Designing a nanobody against a Polynucleobacter transcriptional regulator

The target is a transcriptional regulator from Polynucleobacter, possibly a single domain of it: MKLEFIGPASLLENGNVAFPALLDAKPMQCVFSFEALQDLDADGVEKDSLRLFQNHQLKLLSIAENKILAGHAVDGAVHVFSHDLVLD

The starting nanobody, numbered sequentially along its chain, is: QVQLQESGGGLVQPGGSLRLSCTASESILILNSVGWYRQISGKERELVARIRIADGSTDYSDSVKGRFTITRDNTKNTVYLQMNSLKRGDTAVYYCNARIQVRSFMLGIWGQGTQVTVSS

The predicted pose of the binder on its target:
């Protein structure tokens, strides 16, 4: 299994962040919820989802990797929610 | 965390030359590969040239073969794109991209881009 996080991150209309990836050369989207990104903001003041993602990128991508390896991708996408930050 | 900074873009006449530089914030020896992509206005980013750090092998898109050359200087942590015989169709934002193995996955890192404009 070969996982490549290609990027760059992009902002979706709902405040979620998408990060393009390849799993065994096939497209996969990693989607990080706005709520999960807000939970990582220690001061609770940053509203720019892309900046929040960038500041925590390796942690967030590692969580996405774990979900992919656990078989939690659906229709070519893996979704990272607030509850995934606790189970990390 | 590795960061990439592009430089060397600018305005040039058709038939002219430019050299782009991509400098990494750490040794390029830790990278799997470094490449140049470009985004022509209204289109998706496309690969231009890539060099693999381990063995120095290169790939070029057909549209630039024979005109562009990718090279590296490991001591300066820099990868270069020499662009000769430039055409108006080469006008684009050029992005440096690095790929690095992070534990169990490959990660792509992007620079912010440098504008190349070929115009008389």
């Amino acid at each position: 299994m070969k996982l490549e996080f290609i990027g760059p991150a992009s902002l979706l209309e709902n405040g979620n962040v998408a990060f393009p990836a390849l799993l065994d050369a096939k497209p996969m989207q990693c989607v990080f919820s706005f709520e999960a990104l807000q939970d990582l903001d220690a001061d609770g003041v940053e509203k720019d989802s892309l900046r929040l993602f960038q500041n925590h990128q390796l942690k967030l991508l590692s969580i996405a990797e774990n979900k992919i390896l656990a078989g939690h991708a659906v229709d070519g996408a893996v979704h990272v929610f607030s509850h995934d930050l606790v189970l990390d | 965390q590795v960061q990439l900074q592009e430089s060397g873009g600018g305005l040039v006449q058709p038939g002219g030359s430019l050299r782009l530089s991509c400098t990494a914030s750490e040794s390029i020896l830790i990278l799997n590969s470094v490449g140049w992509y470009r985004q022509i206005s209204g289109k998706e980013r496309e690969l231009v040239a890539r060099i693999r750090i381990a063995d120095g092998s290169t790939d070029y898109s057909d549209s630039v073969k024979g005109r562009f050359t990718i090279t590296r200087d490991n001591t300066k942590n820099t990868v270069y794109l020499q662009m000769n015989s430039l055409k108006r169709g080469d006008t684009a934002v050029y992005y440096c991209n690095a790929r690095i193995q992070v534990r169990s996955f490959m990660l792509g890192i992007w620079g912010q881009g440098t504008q190349v404009t070929v115009s008389s």

All structures and outcomes here are computed predictions, not measurements.

1. Would swapping the starting design for the Phe105→Arg + Gly108→Thr mutant improve predicted binding? No, it is a large setback. In the binder's CDR3 loop, Phe105 rests against target Leu3, Phe5 and Glu65, while Gly108 forms a backbone hydrogen bond with Phe5. The mutant cannot be placed reliably on the target. Arginine may suit the two hydrophobic neighbors poorly, but threonine could also be responsible.

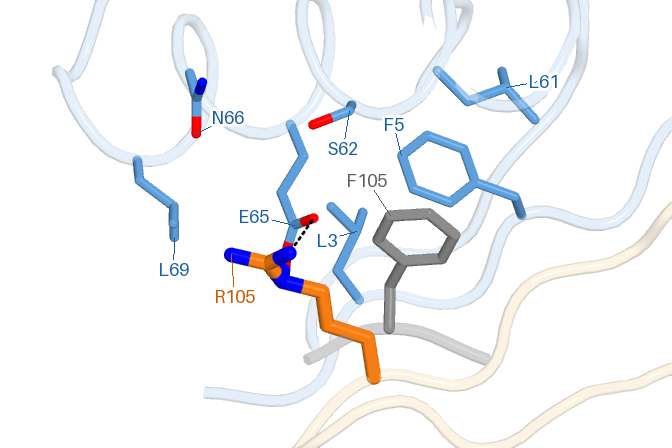
Phe105→Arg near target Leu3, Phe5 and Glu65, with the old side chain gray, the new one orange and target residues blue. Each close-up shows one of several predicted models, with close polar atoms joined by dashes; the discussion ignores those that don't recur across predictions.

2. Would Phe105→Asn be a predicted gain or loss for binding? A large loss, with no dependable model of the complex. This substitution stands alone, and a short polar amide is probably a poor replacement for the ring's nonpolar contact with target Leu3 and Phe5.

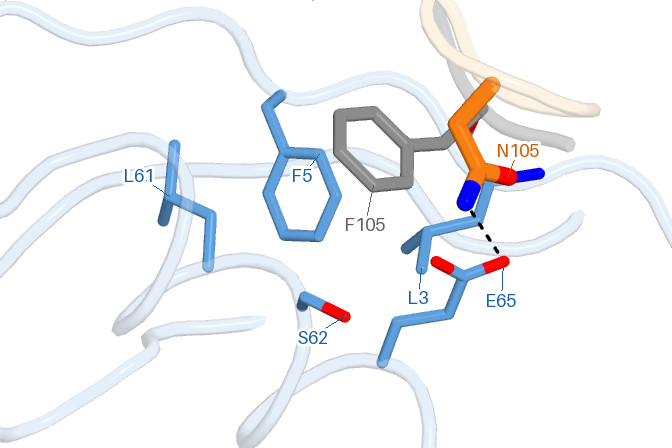
Phe105→Asn beside target Leu3, Phe5 and Glu65.

3. Does Arg103→His + Phe105→Pro weaken the modelled interaction? Yes, greatly, and the binder's position becomes uncertain. Binder Arg103 has no lasting contact to lose. Proline removes the ring at 105 and constrains the backbone beside Met106, which pairs with target Leu3 and Phe5. That makes it the likelier cause, though it is not tested alone.

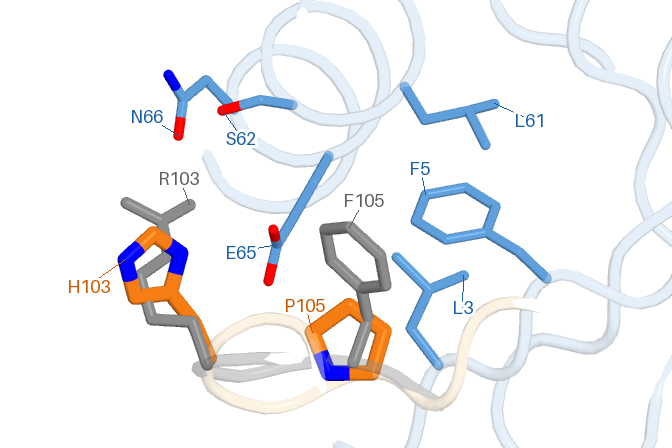
Arg103→His + Phe105→Pro near target Leu3, Phe5 and Glu65.

4. Is Arg103→Ile + Gly108→Met predicted to make a better binder? Yes, and it becomes the best design so far. Met108 keeps the backbone bond to target Phe5 and adds hydrophobic contact with Ile6, while Ile103, like the arginine, makes no consistent contact. Binder Phe105 now also reaches target Leu61, and Leu107 meets Phe5 and Phe19, although Trp110 leaves Gly7. The added nonpolar packing plausibly helps, but the two substitutions share the credit.

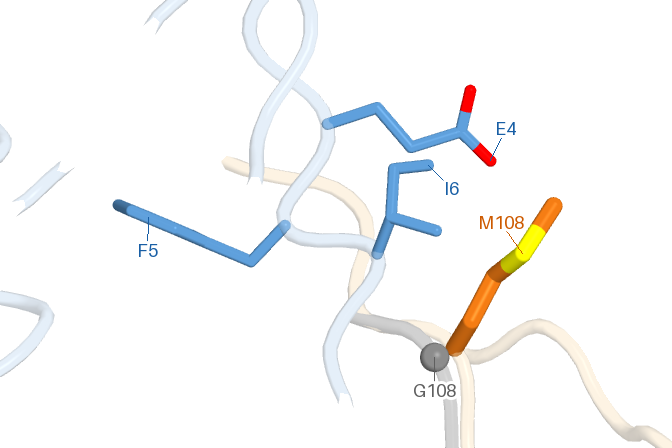
Gly108→Met beside target Glu4, Phe5 and Ile6.

5. Would replacing the best design so far with the Phe105→Val + Leu107→Asp mutant improve predicted binding? No, it is a major setback, leaving no trustworthy bound arrangement. Valine shortens the side chain facing target Leu3, Phe5, Leu61 and Glu65. Aspartate puts a charge where leucine meets target Phe5 and Phe19, and burying it against those rings would probably be costly.

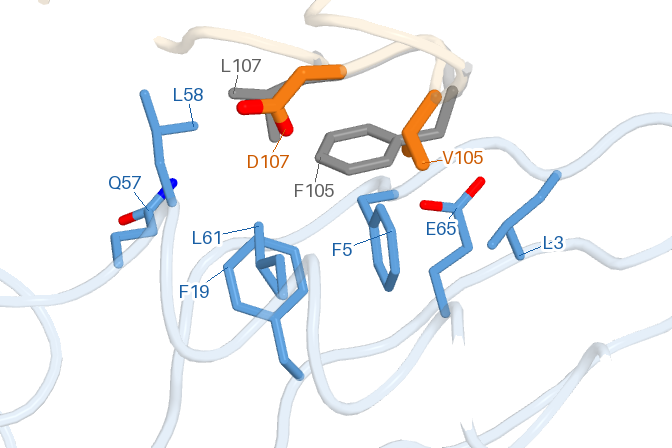
Phe105→Val + Leu107→Asp laid onto the earlier design's pose, near target Leu3, Phe5, Phe19 and Leu61.

6. Is Arg99→Lys + Phe105→Ile a gain or a loss for predicted binding? A heavy loss, and the complex cannot be modelled with confidence. Binder Arg99 forms a salt bridge with target Glu4. Lysine keeps the charge but changes its geometry, just as isoleucine stays hydrophobic but replaces a flat ring with a branched chain. Either change of shape could matter.

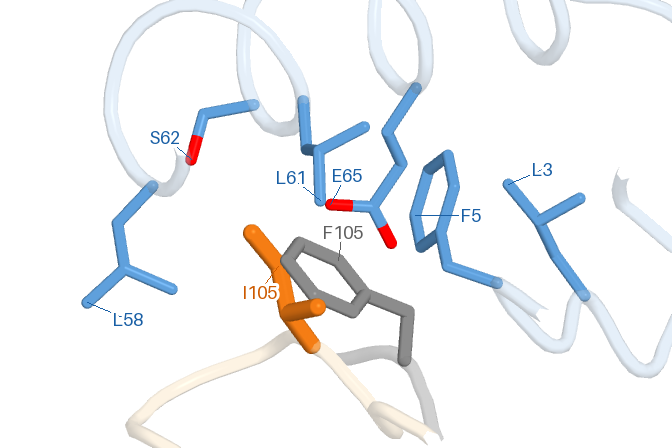
Phe105→Ile near target Leu3, Phe5, Leu61 and Glu65.

7. Does Phe105→Tyr + Leu107→Ala weaken the computed interaction? No, it tightens, and both substitutions are carried forward. Tyr105 retains the ring's contacts and adds hydrogen bonds to target Ser62 and the Leu58 backbone. Ala107 gives up target Phe19 and only grazes Phe5, Leu58 and Leu61. Binder Gln1, Gln3 and Met108 gain hydrogen bonds to target Leu58, Asn55 and Gln57, respectively. The smaller residue at 107 may let the binder settle against this helix.

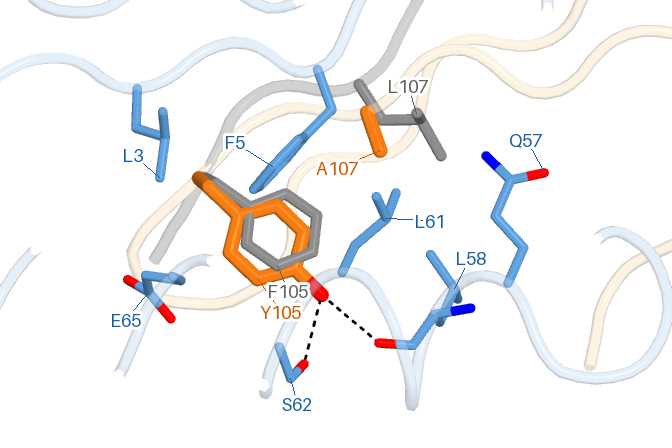
Phe105→Tyr + Leu107→Ala near target Phe5, Leu58, Leu61 and Ser62.

8. Does Tyr105→Phe + Met108→Gly make a better binder in the prediction? No, a worse one. Phe105 keeps the packing but lacks the hydroxyl for bonding to target Leu58 and Ser62. Gly108 keeps its backbone bonds but loses target Ile6, and binder Met106 leaves target Glu4. New bonds from binder Gln1 to the backbone of target Gln54 and Gln57 apparently do not compensate.

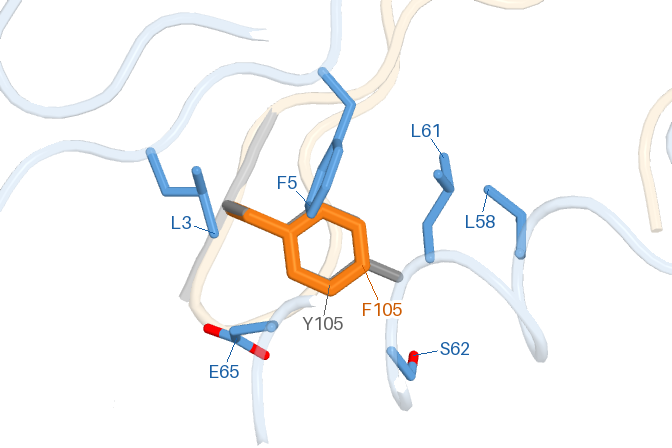
Tyr105→Phe near target Phe5, Leu58 and Ser62.

9. Would switching to the Ile100→Phe + Ala107→Leu mutant improve modelled binding? No, it is a severe setback, with no reliable placement. Binder Ile100 lies against target Leu58, which Ala107 also brushes. Enlarging both may crowd that part of the helix.

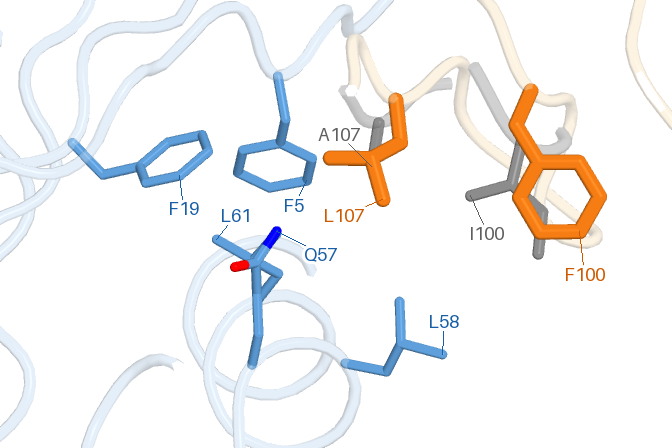
Ile100→Phe + Ala107→Leu near target Phe5, Leu58 and Leu61.

10. Would Tyr105→Ala be a gain or a loss for expected binding? A gain, making this the best design so far. Alanine gives up the tyrosine's hydrogen bonds but still touches target Leu3 and Phe5, and its backbone bonds to Glu65. Binder Val102 now packs against target Phe5, Leu61 and Ser62, apparently taking over the ring's role. The gain comes despite binder Met106 losing target Leu3 and Glu4, and Met108 losing its bond to Gln57. A ring at 105 is therefore dispensable in this version of the loop.

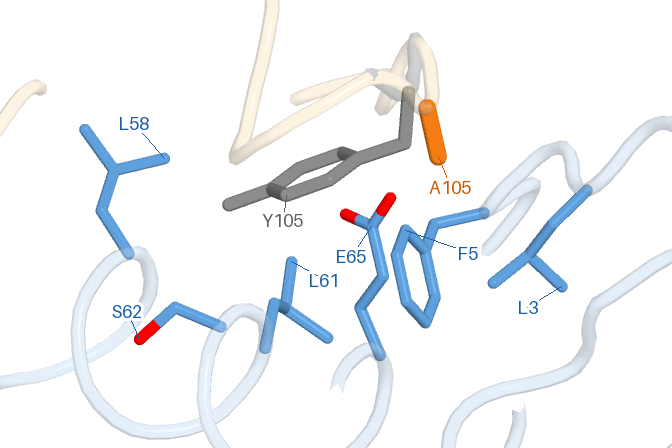
Tyr105→Ala near target Leu3, Phe5, Leu61 and Glu65.

11. Is Arg99→Phe + Ser104→Tyr predicted to weaken the interaction? Yes, sharply. Binder Arg99 by now only skims target Glu4, and phenylalanine finds no lasting contact. Tyr104 keeps the backbone bond to target Glu65 but trades serine's side-chain bond for packing on Leu69, while binder Val2 gains a backbone bond to target Gln57. The lost serine bond is a plausible cause.

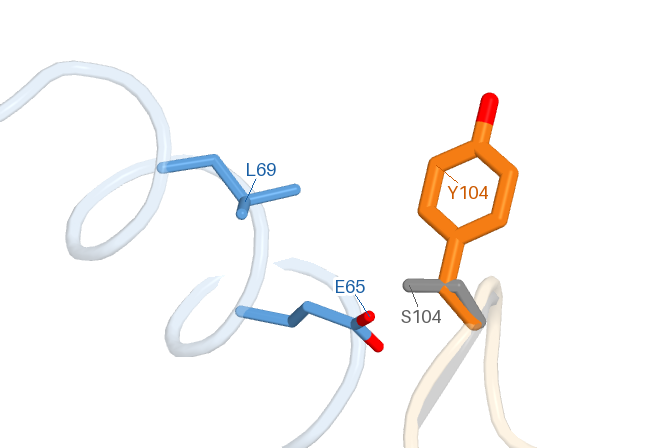
Ser104→Tyr beside target Glu65 and Leu69.

12. Does Val102→Leu + Ile103→Phe make a better predicted binder? No, it is about the same, and it is not kept. Leu102 holds target Phe5 and Leu61 but loses Ser62. Binder Ile103 now packs against target Ser62 and Glu65, and phenylalanine keeps only its backbone bond to Glu65. New contacts from binder Val2 to target Gln57 and Leu58, and from Ile109 to Leu58, may offset those losses.

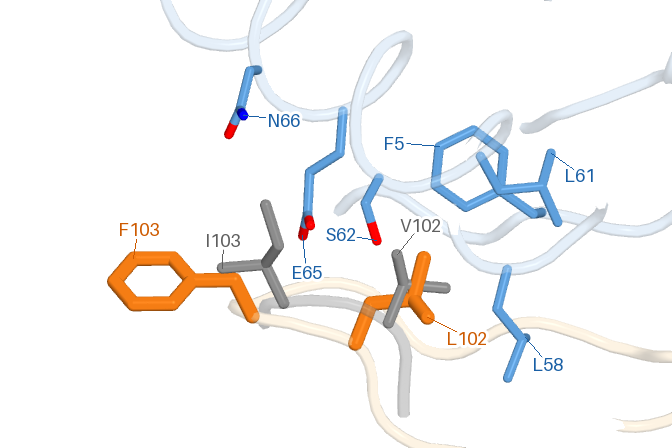
Val102→Leu + Ile103→Phe near target Phe5, Leu61, Ser62 and Glu65.

13. Would trading the best design so far for the Arg99→Lys + Ala105→Gly mutant improve computed binding? No, it is a large setback, and no convincing complex emerges. Binder Arg99 has little contact with target Glu4 left to lose. Glycine removes the methyl group facing target Leu3 and Phe5 and may loosen the loop, though lysine cannot be ruled out as the cause.

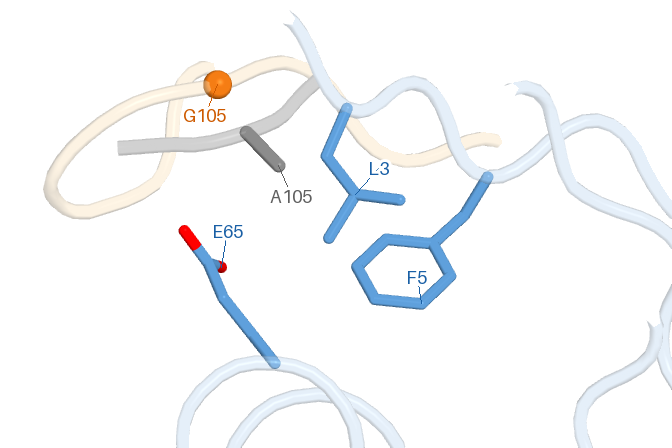
Ala105→Gly laid onto the earlier design's pose, beside target Leu3, Phe5 and Glu65.

14. Is Val102→Asn + Met108→Leu a predicted gain or loss? A large loss, with the binder's placement left unresolved. Asparagine puts a polar amide where valine meets target Phe5 and Leu61, a likely mismatch given that leucine is tolerated there in mutant 12. Branched Leu108 may also fit target Ile6 less well than methionine does.

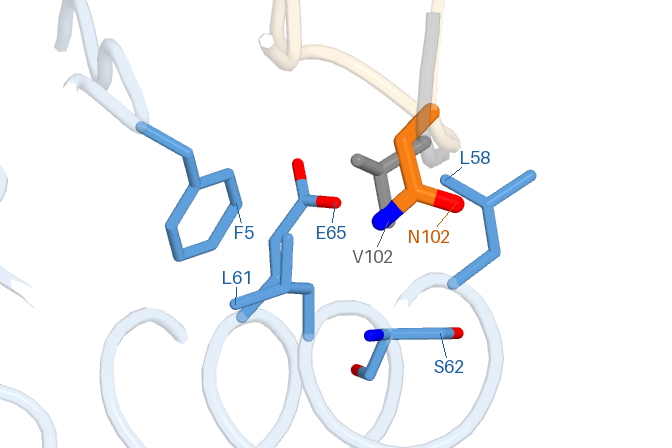
Val102→Asn near target Phe5, Leu61 and Ser62.

15. Does Ile103→Phe + Ala107→Leu weaken the modelled interaction? Yes, severely, and the predicted arrangement is unreliable. The substitutions enlarge the side chains facing target Ser62 and Glu65 at 103, and target Phe5 at 107. Since Phe103 is tolerated in mutant 12, suspicion falls on Leu107, although the accompanying substitutions differ.

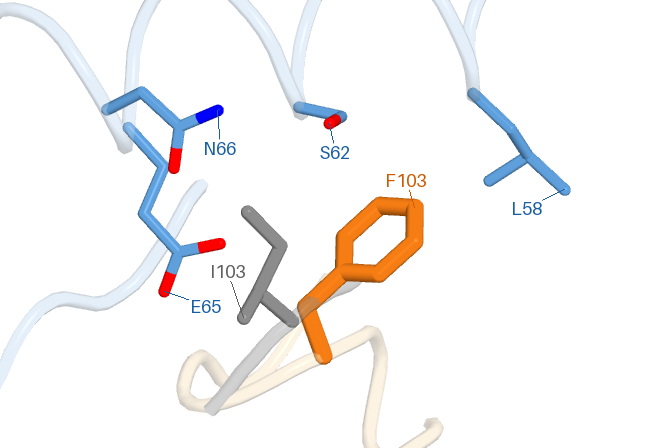
Ile103→Phe near target Ser62, Glu65 and Asn66.

16. Is Ile103→Leu + Ile109→Ser expected to make a better binder? No, a much worse one. Leu103 still packs against target Ser62 and Glu65 but loses the backbone bond to Glu65. Ser109 no longer holds the contact that isoleucine makes with target Gln57. Each removes a hold on the helix, so either may contribute.

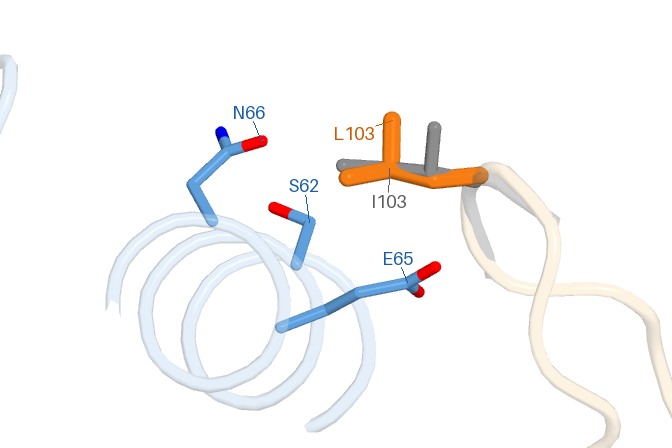
Ile103→Leu near target Ser62, Glu65 and Asn66.

17. Would adopting the Ser104→Gly mutant improve predicted binding? No, this single substitution is a large setback. Glycine keeps the backbone bond to target Glu65 but has no hydroxyl to offer it. Binder Ile103 also loses its bond to Glu65, and Val102 loses target Phe5 and Leu61. Serine thus seems both to grip the glutamate and to position its neighbors.

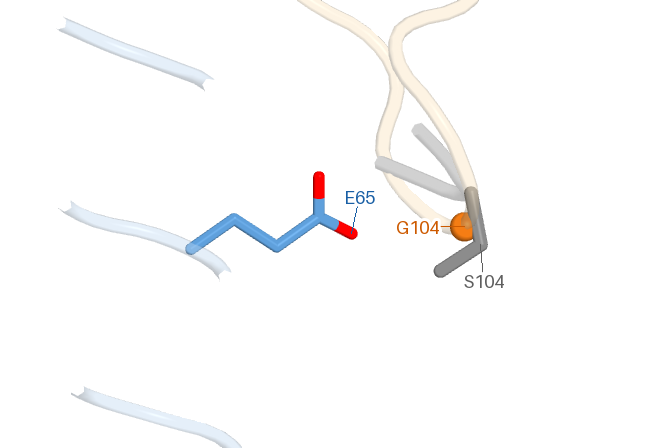
Ser104→Gly beside target Glu65.

18. Would Ala107→Leu + Met108→Gly be a gain or a loss for modelled binding? A steep loss. Leu107 adds target Phe19 and Leu61 to its contact with Phe5, but Gly108 loses Ile6 and the backbone bond to Phe5. Binder Gln3, Ile109 and Trp110 also let go of target Asn55, Gln57 and the Ile6 backbone, respectively. Deeper packing at one position seems not to repay losses along the strand and helix.

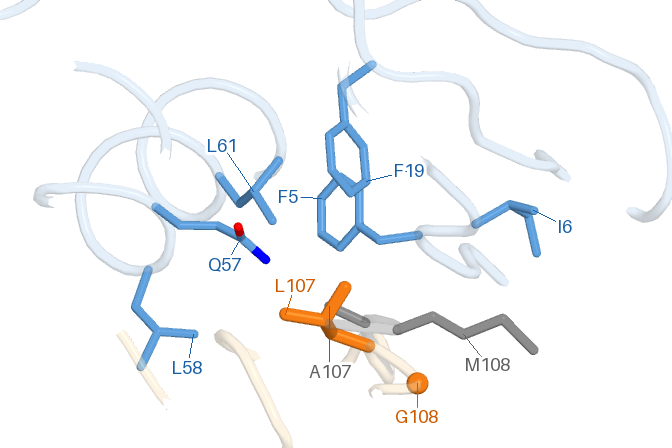
Ala107→Leu + Met108→Gly near target Phe5, Ile6, Phe19 and Leu61.

19. Does Ile103→His + Ala107→Leu weaken the predicted interaction? Yes, greatly. His103 hydrogen-bonds to target Glu65 but loses isoleucine's packing and backbone bond, while Leu107 again reaches Phe19 and Leu61. Binder Gln1 and Met106 gain bonds to the backbone of target Gln54 and Leu3, yet binder Gln3, Ile100 and Val102 lose target Asn55, Leu58 and Phe5, respectively. The leucine may displace the rest of the loop, though it is never restored alone.

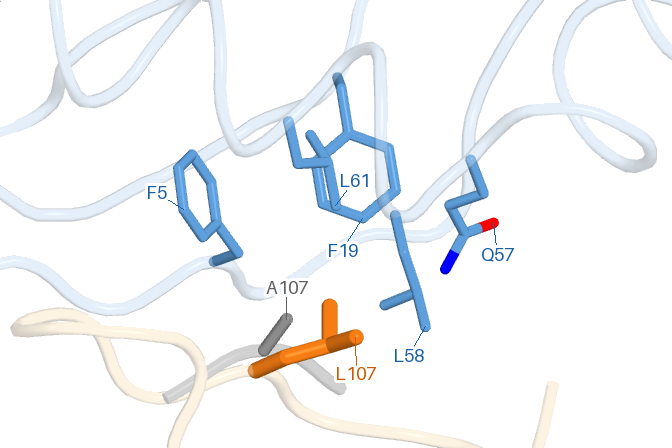
Ala107→Leu near target Phe5, Phe19 and Leu61.

The best design overall is mutant 10, which carries Arg103→Ile + Phe105→Ala + Leu107→Ala + Gly108→Met relative to the start and is predicted to bind far better, with a confidently modelled interface: QVQLQESGGGLVQPGGSLRLSCTASESILILNSVGWYRQISGKERELVARIRIADGSTDYSDSVKGRFTITRDNTKNTVYLQMNSLKRGDTAVYYCNARIQVISAMAMIWGQGTQVTVSS

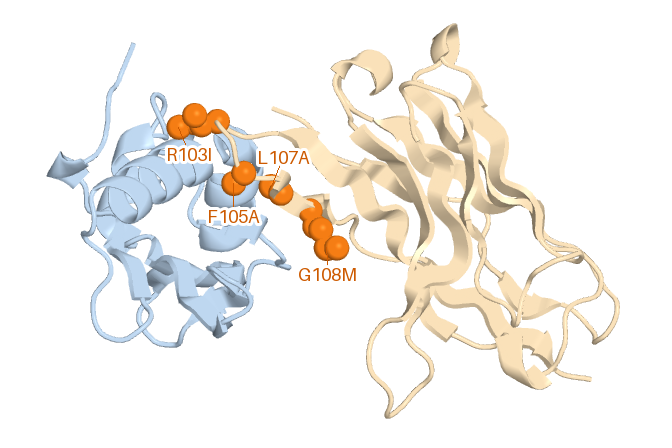
The final complex, with the target pale blue, the binder pale orange and side chains that differ from the start as orange spheres.

The predictions favor a CDR3 that pairs with the target's strand while packing against the neighboring helix. Along the strand, binder Met106 and Met108 form backbone bonds with target Phe5, and Met108 packs against Ile6. Framework Trp110 bonds to the Ile6 backbone and covers Gly7 and Pro8.

Along the helix, the favored binder has a hydrophobic residue at 102 against target Leu61 and nearby Phe5, isoleucines at 100, 103 and 109, and framework Gln1 and Gln3 bonding around target Gln54 to Leu58. Target Glu65 takes backbone bonds from binder residues 103 to 105 and a side-chain bond from Ser104, whose small hydroxyl-bearing side chain appears important.

In this arrangement, the predictions favor alanine at binder positions 105 and 107. They disfavor glycine at 104 and, in the starting loop, asparagine at 105. Less certainly, because these substitutions come in pairs, they disfavor glycine at 105 or 108, polar residues at 102 or 109, aspartate at 107, and a return to leucine at 107 even where it touches more of the target.